# Mutating a minibinder against a DUF1697 domain-containing protein

The starting design is a 74-residue minibinder that lays two helices against its target, a DUF1697 domain-containing protein.

Target sequence: MHPYVAFFNEDVPLRQLKDSLENDGFENIDILHFAGGLVFDTENYGDEAATKLEHILEEEFDEDGFVIVRSRVRLSRLLQENPLLDECQEYRTRFLLFERPLIDSRKQAALAWAEPHPSFRLRFGREGGYLCFKGETDRLKRGLSQIEEKLRQPALAVTEDMVERAIEVVGEHEARLEASL

Starting binder sequence: MASPLSELRLRRAIRKVRRSARKFGMKEGEERAELFAYLMVMFDEDPGLIEAAERLMPPEEFQRLLAAYRAKRR

Predicted starting complex, target first:
Amino acid sequence: MHPYVAFFNEDVPLRQLKDSLENDGFENIDILHFAGGLVFDTENYGDEAATKLEHILEEEFDEDGFVIVRSRVRLSRLLQENPLLDECQEYRTRFLLFERPLIDSRKQAALAWAEPHPSFRLRFGREGGYLCFKGETDRLKRGLSQIEEKLRQPALAVTEDMVERAIEVVGEHEARLEASL
Amino acid sequence: MASPLSELRLRRAIRKVRRSARKFGMKEGEERAELFAYLMVMFDEDPGLIEAAERLMPPEEFQRLLAAYRAKRR
């Protein structure tokens, strides 16, 4: 039994999704309020859990099946390895999650796009991307669209608070599973 | 023999590429090229997936992928 968090696009109805998952090998499901995610325990590997989520989203919720499943270790690494921590004091920060590995030449294209724009700072690391931005809320949306186009894949942007909360709740699941031995 | 987990990862790769193809308006040839690029990244990370790809793909398509992969590595 292993705990994971799943992050979804913002329009996914998490309460209804939780109800749909109860008979599909997802146990102890917690909704991350204000974070847009679900924490759960499963006997499956993360890839199997992600596949079940994708199918349910596509079949029951008319969604495109985009979901990012992560362990606490991967989220902790994402948080700890932020290369922009000191550069973005006057910026707002998003962590970028991807469903497939990034191709190096595309990372370089996204970085080249961001470099001349003073409103953005972009870096990539082992577990995802790091985007700092200034200005209006619509600027983030436009910057993400450009980054996704250069990478040729979707990105899920999450806040530091969302990542920290996910780490905390998955850790609570780990403690309960360990204590039940 | 390819593991059930290896086949699952490859089927997910096809779905992920199809998602990108829809989002970015890729033509059929562009989608295939995208799939090959992604599969070659996966093969570099886990060469055991090559056997699973052989089982899951039409033989002519697999031979094209394998030829492209070998050419990339030189």

On binder helix 1, L8 rests against a target helix, while R12, R15, R19 and K23 pair with acidic target side chains. Binder S20 hydrogen-bonds to target R100 and the R152 backbone, and binder F24 lies against target E148, E149, R152 and Q153. On helix 2, E34 pairs with target R100 and R106, while Y38 and V41 cover target P101.

All structures and effects on binding here are computed predictions, presumably reasonable guesses but not measurements. Each step is made on, and compared with, the best design so far, called the reference.

## 1. L8F, F24Y and E30D

Is the interaction with the target likely to be reinforced by L8F, F24Y and E30D?

No, it is likely undermined. Binder L8 touches target D47, E48 and T51, whereas the bulkier F8 reaches only E48. Y24 keeps most of the old ring's contacts but loses target E148, and position 30 has no steady partner before or after. Poorer packing is a plausible cause, though no single mutation can be blamed. The starting design remains the reference.

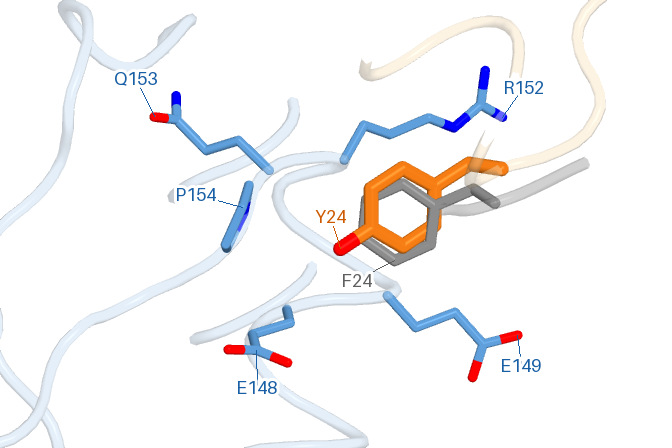
F24Y is shown near target E148, E149, R152 and Q153, with the old side chain gray, the new one orange and target residues blue. Dashes in these pictures mark polar contacts in a single prediction; a bond that most other predictions lack is treated as absent in the text.

## 2. S20T

Is the S20T variant predicted to be a stronger or weaker binder than the reference?

Much weaker, by prediction. Serine hydrogen-bonds to target R100 and the R152 backbone, but with threonine the binder cannot be placed reliably. Threonine keeps the hydroxyl and adds a methyl group, which suggests that this site has little spare room. Serine stays.

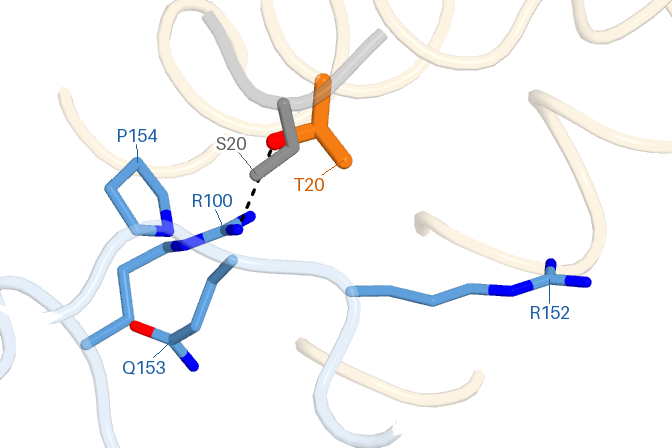
S20T is shown with target R100, R152, Q153 and P154.

## 3. S20E

Is the S20E variant predicted to be an improvement on the reference?

No, it is a predicted setback and is dropped. Glutamate trades serine's hydrogen bonds for a salt bridge with target R100 and contact with P154, but lies near the negative target E99. The binder shifts, and its R12 loses a salt bridge to target D47. Extra length and repulsion probably outweigh the new charge pair.

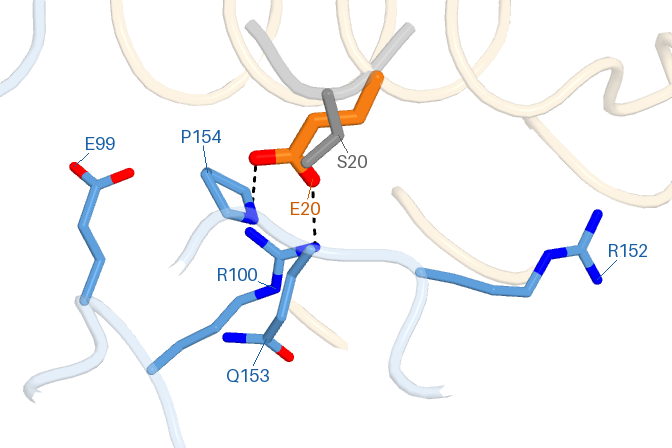
S20E is shown with target E99, R100, R152 and P154.

## 4. E45N

What does E45N do to the strength of the complex?

It is predicted to strengthen it. E45, on helix 2, only grazes target P101, and the neutral N45 has no lasting partner, so local contacts do not explain the gain. Elsewhere, binder R12 meets target T51, V17 meets target R100 and E30 pairs with target R152, while L8 leaves target D47. The benefit may therefore be indirect. E45N enters the reference.

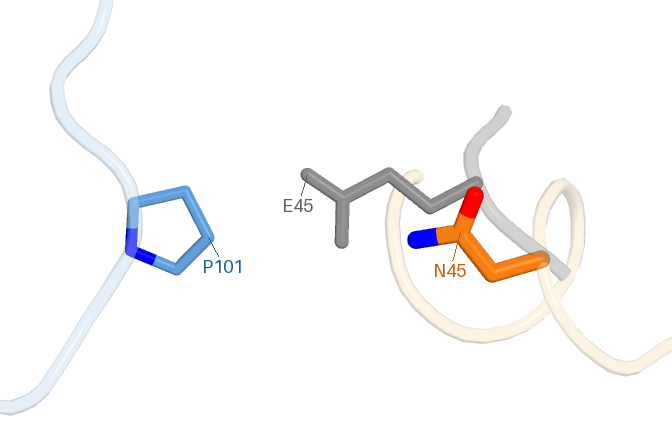
E45N is shown with target P101.

## 5. L8S

Is L8S likely to reinforce the interaction?

No, it likely undermines it. Leucine on helix 1 rests against target E48 and T51, while serine holds neither. The new contacts of binder V17 and E30 also vanish. Even polar target residues offer carbon atoms to pack against, and serine seems too short and polar to use them. L8 is retained.

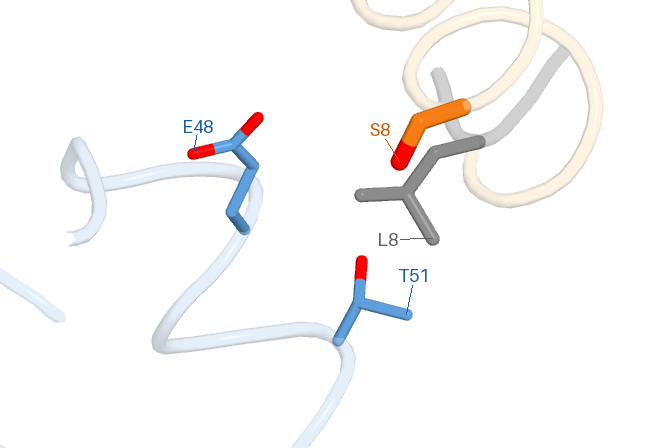
L8S is shown with target E48 and T51.

## 6. K16H, S20H and K23N

Is the variant with K16H, S20H and K23N a stronger or weaker binder than the reference?

It is predicted to be far weaker and is discarded. On helix 1, H16 hydrogen-bonds to target E54 and E99 but leaves R100. H20 keeps the bond to the target R152 backbone and loses the one to R100, while N23 gives up the salt bridge to target E148. Reduced positive charge and crowding at position 20 could both contribute.

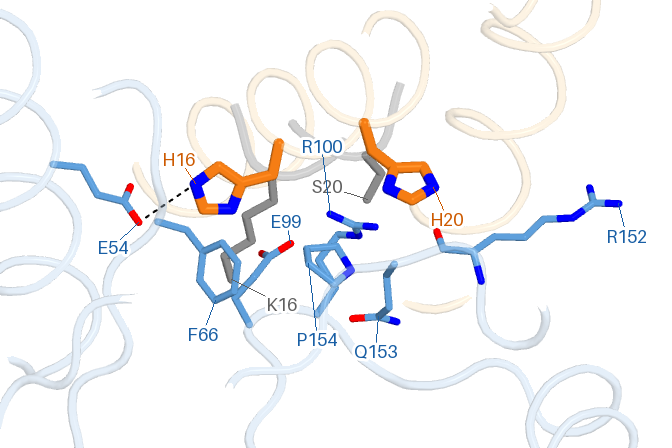
S20H and K16H are shown with target E54, F66, E99, R100 and R152.

## 7. S6D

With respect to the target, is S6D predicted to improve on the reference?

Yes, it is a predicted improvement. Neither serine nor aspartate at this early helix 1 position holds a target residue, so the contacts offer no explanation. Aspartate can stabilize the start of a helix, but that is only a possibility here. S6D joins E45N in the reference.

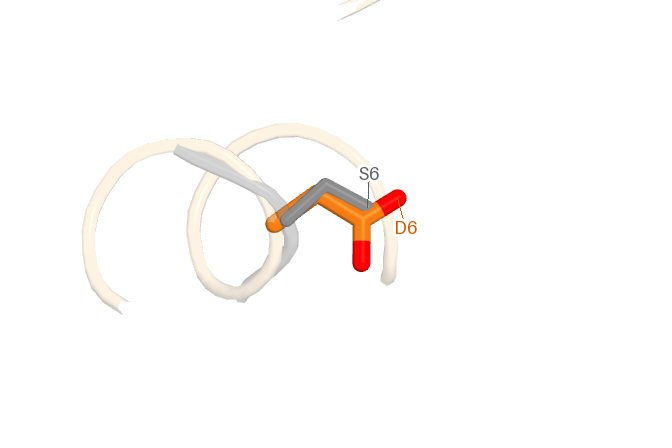
S6D is shown with the old binder laid onto the new pose and no target residue close enough to draw.

## 8. L5W, S20M and E34Y

What do L5W, S20M and E34Y do to the strength of the complex?

They are predicted to weaken it greatly, leaving no dependable bound arrangement. In the reference, L5 touches target E48, S20 makes its hydrogen bonds, and E34 pairs with target R100 and R106. All three replacements are larger, methionine lacks the hydroxyl, and tyrosine lacks the charge. Any of these could matter, and none is kept.

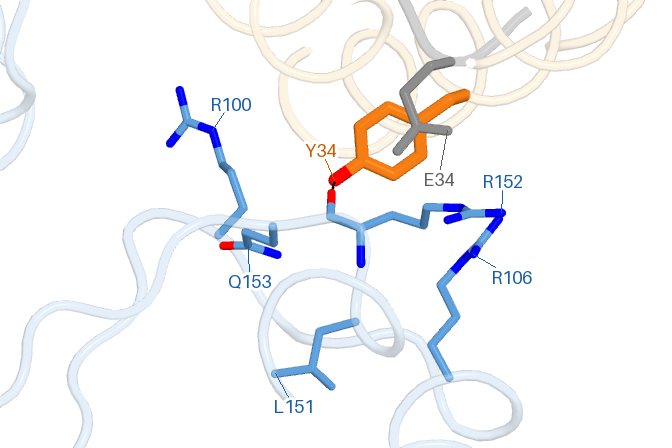
E34Y is shown with target R100, R106, L151, R152 and Q153.

## 9. A33E

Is the interaction likely to be reinforced by A33E?

No, it is likely undermined, and the reference stands. Position 33 on helix 2 makes no persistent target contact as alanine or as glutamate. Binder R19 loses its hydrogen bond to the target D64 backbone, but the contacts do not reveal how a charge on the other helix would cause that.

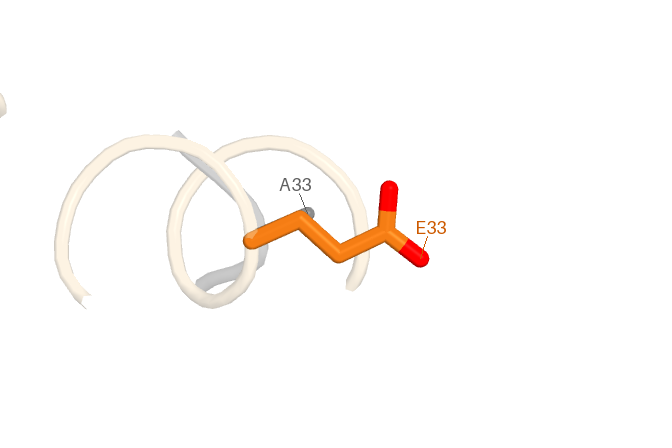
A33E is shown with no target residue near enough to draw.

## 10. S20T

With E45N and S6D in place, does S20T give a stronger or weaker binder?

A far weaker one is predicted, and S20 stays. As in step 2, serine's bonds to target R100 and R152 give way to a complex that cannot be modelled with confidence. The repeat points to a local problem with the branched side chain.

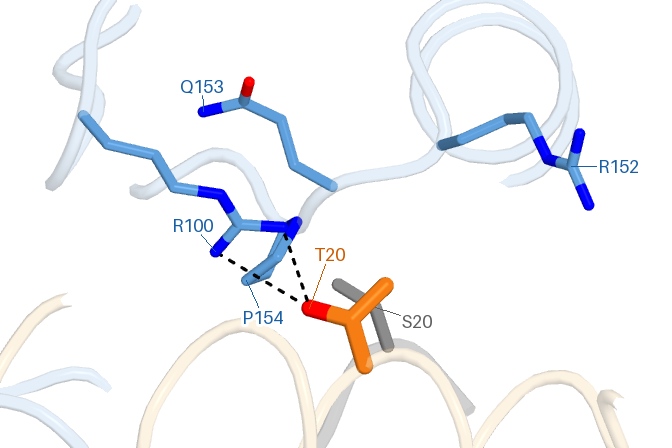
S20T is shown beside target R100, R152, Q153 and P154.

## 11. R12K, R22W and K23Y

Are R12K, R22W and K23Y together predicted to improve on the reference?

No, they are a large predicted setback. Binder R12 pairs with target D47 and E54 and hydrogen-bonds to the V67 backbone. K12 instead meets target H55 and E58, and the binder shifts. W22 and Y23 forfeit salt bridges to target D64 and E148, respectively. Helix 1 seems to rely on its charge pairs, though these effects cannot be separated. The set is dropped.

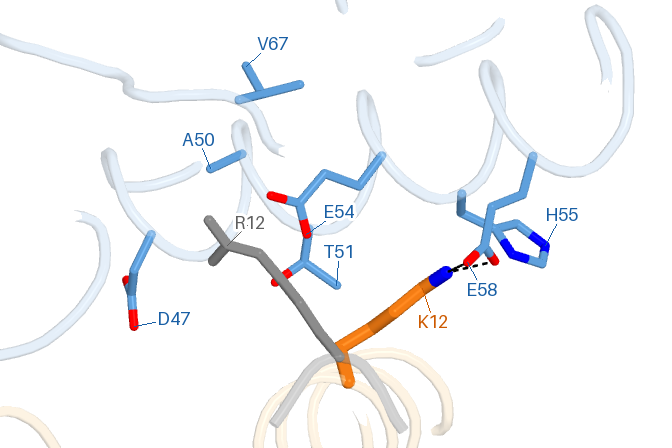
R12K is shown with target D47, E54, H55, E58 and V67.

## 12. R19Q, F24A and E34R

What do R19Q, F24A and E34R do to the strength of the complex?

They weaken it sharply in the prediction, and no trustworthy placement emerges. Glutamine removes the charge with which R19 pairs with target E54 and E99. Alanine removes the ring lying against target E148, E149, R152 and Q153. R34 puts a positive charge where glutamate faced target R100 and R106. Each is a plausible cost, and the reference is unchanged.

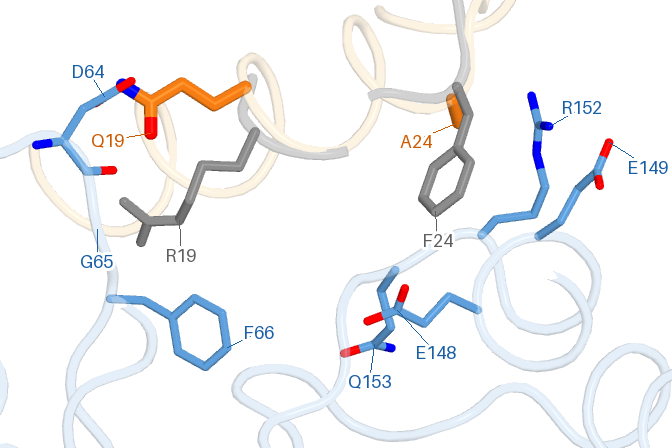
R19Q and F24A are shown with the variant laid onto the earlier design's pose, near target D64, F66, E148 and R152.

## 13. R15K, K16R and S20I

Are R15K, K16R and S20I likely to reinforce the interaction?

No, they likely undermine it severely, and the binder's position becomes uncertain. In the reference, R15 pairs with target E54 and E58, and K16 lies along target E99 and R100. Both swaps preserve charge, whereas I20 replaces a small hydrogen-bonding group with a branched hydrocarbon. The threonine results make S20I the leading suspect, although it is not isolated. None is carried forward.

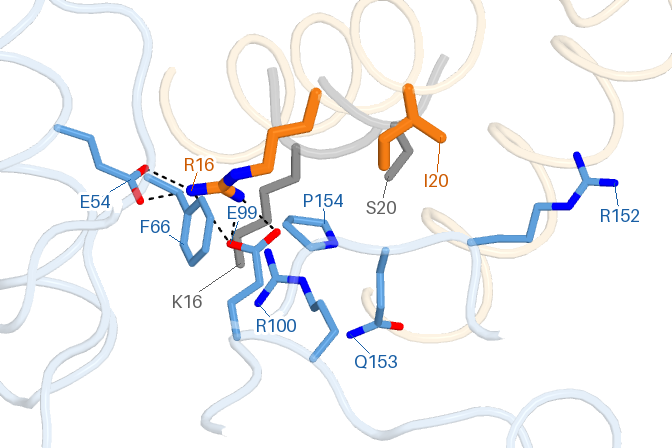
K16R and S20I are shown with target E54, E99, R100 and R152.

## 14. R9L, R15S and Y38F

Is the variant with R9L, R15S and Y38F a stronger or weaker binder than the reference?

Weaker, as predicted by the computation, so it is set aside. L9 rests on target D47, which R9 only brushes, and F38 keeps tyrosine's packing against target R100 and P101. S15, however, loses the salt bridges to target E54 and E58. That is the most evident loss and perhaps the main cause.

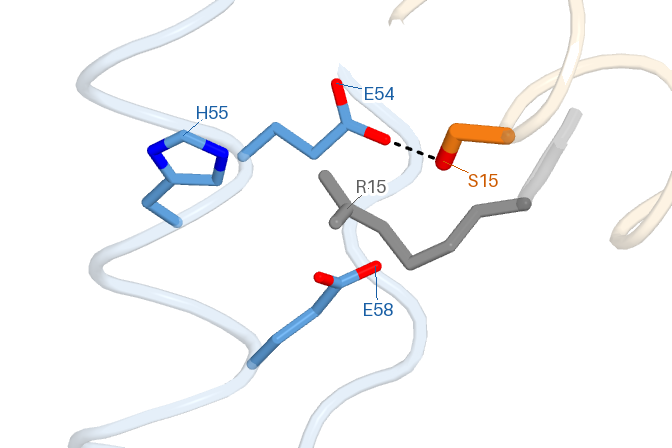
R15S is shown with target E54, H55 and E58.

## 15. K23R, A33E and E34D

Is the variant with K23R, A33E and E34D predicted to be an improvement?

Yes, an improvement is predicted, and all three mutations enter the reference. R23 preserves the salt bridge to target E148, and the shorter D34 keeps those to target R100 and R106 while adding packing against R106. E33 now touches target I103. Elsewhere, binder R9 meets target E48 and R12 lets go of target D47. Since A33E alone was unfavorable, its companions may either change its effect or outweigh it.

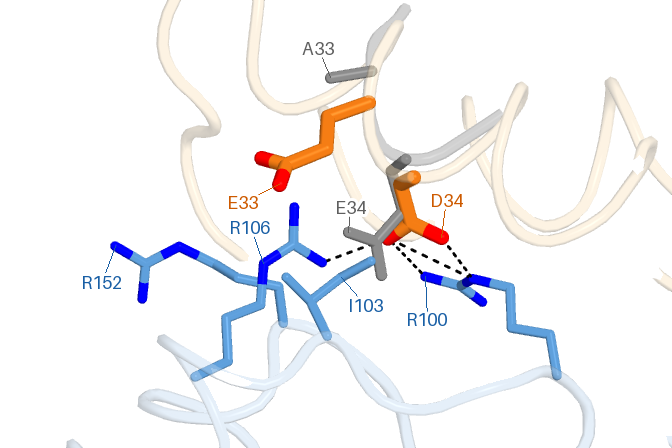
E34D and A33E are shown with the old binder laid onto the new pose, near target R100, I103, R106 and R152.

## 16. D6A

What does D6A do to the strength of the complex?

Nothing notable is predicted. Binder D6 now sits near the similarly charged target E48, and alanine removes that proximity without adding a contact. The repulsion may be mild, or offset by something else. Either way, a negative charge appears unnecessary here. The reference keeps D6.

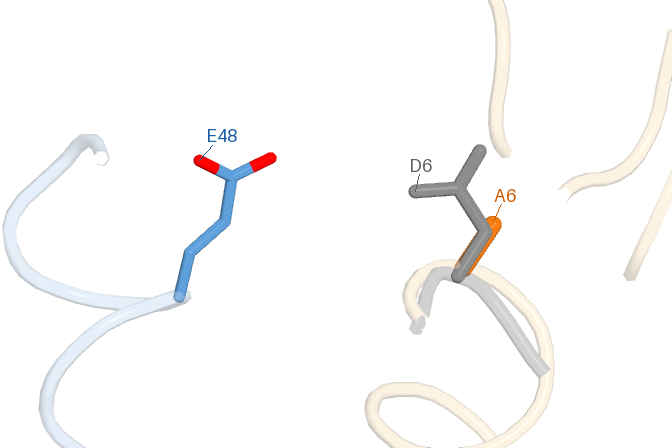
D6A is shown with target E48.

## The best design and what the target wants

The best design comes from step 15 and carries S6D, K23R, A33E, E34D and E45N. It is predicted to bind far better than the starting design, with a confidently modelled interface.

Final binder sequence: MASPLDELRLRRAIRKVRRSARRFGMKEGEEREDLFAYLMVMFDNDPGLIEAAERLMPPEEFQRLLAAYRAKRR

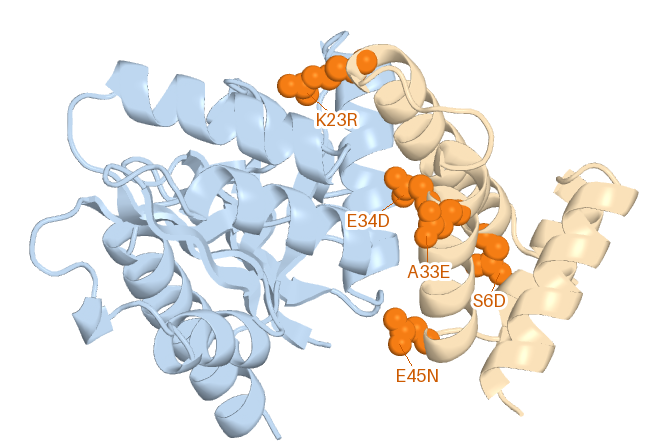
The whole final complex is shown with the target pale blue, the binder pale orange and side chains that differ from the start as orange spheres.

The predictions favor a positive face on helix 1. Binder R9, R12, R15, K16 and R19 serve the target's acidic D47, E48, E54, E58 and D64, and a basic residue at 23 serves target E148. Helix 2 needs the opposite charge, with an acid at 34 for target R100 and R106, and E30 for target R152. Packing comes from leucine at binder position 8, aromatic rings at 24 and 38, and V41, though much of this picture rests on contacts and grouped mutations.

The clearest predicted preference is for a small, hydrogen-bonding serine at binder position 20, as every variant with a larger residue there fares worse. The predictions also argue against shrinking L8 to serine, and against combinations that strip charge from helix 1 or remove the acid at 34. They favor keeping the charge pairs intact while varying side-chain length and the residues at the edge of the interface.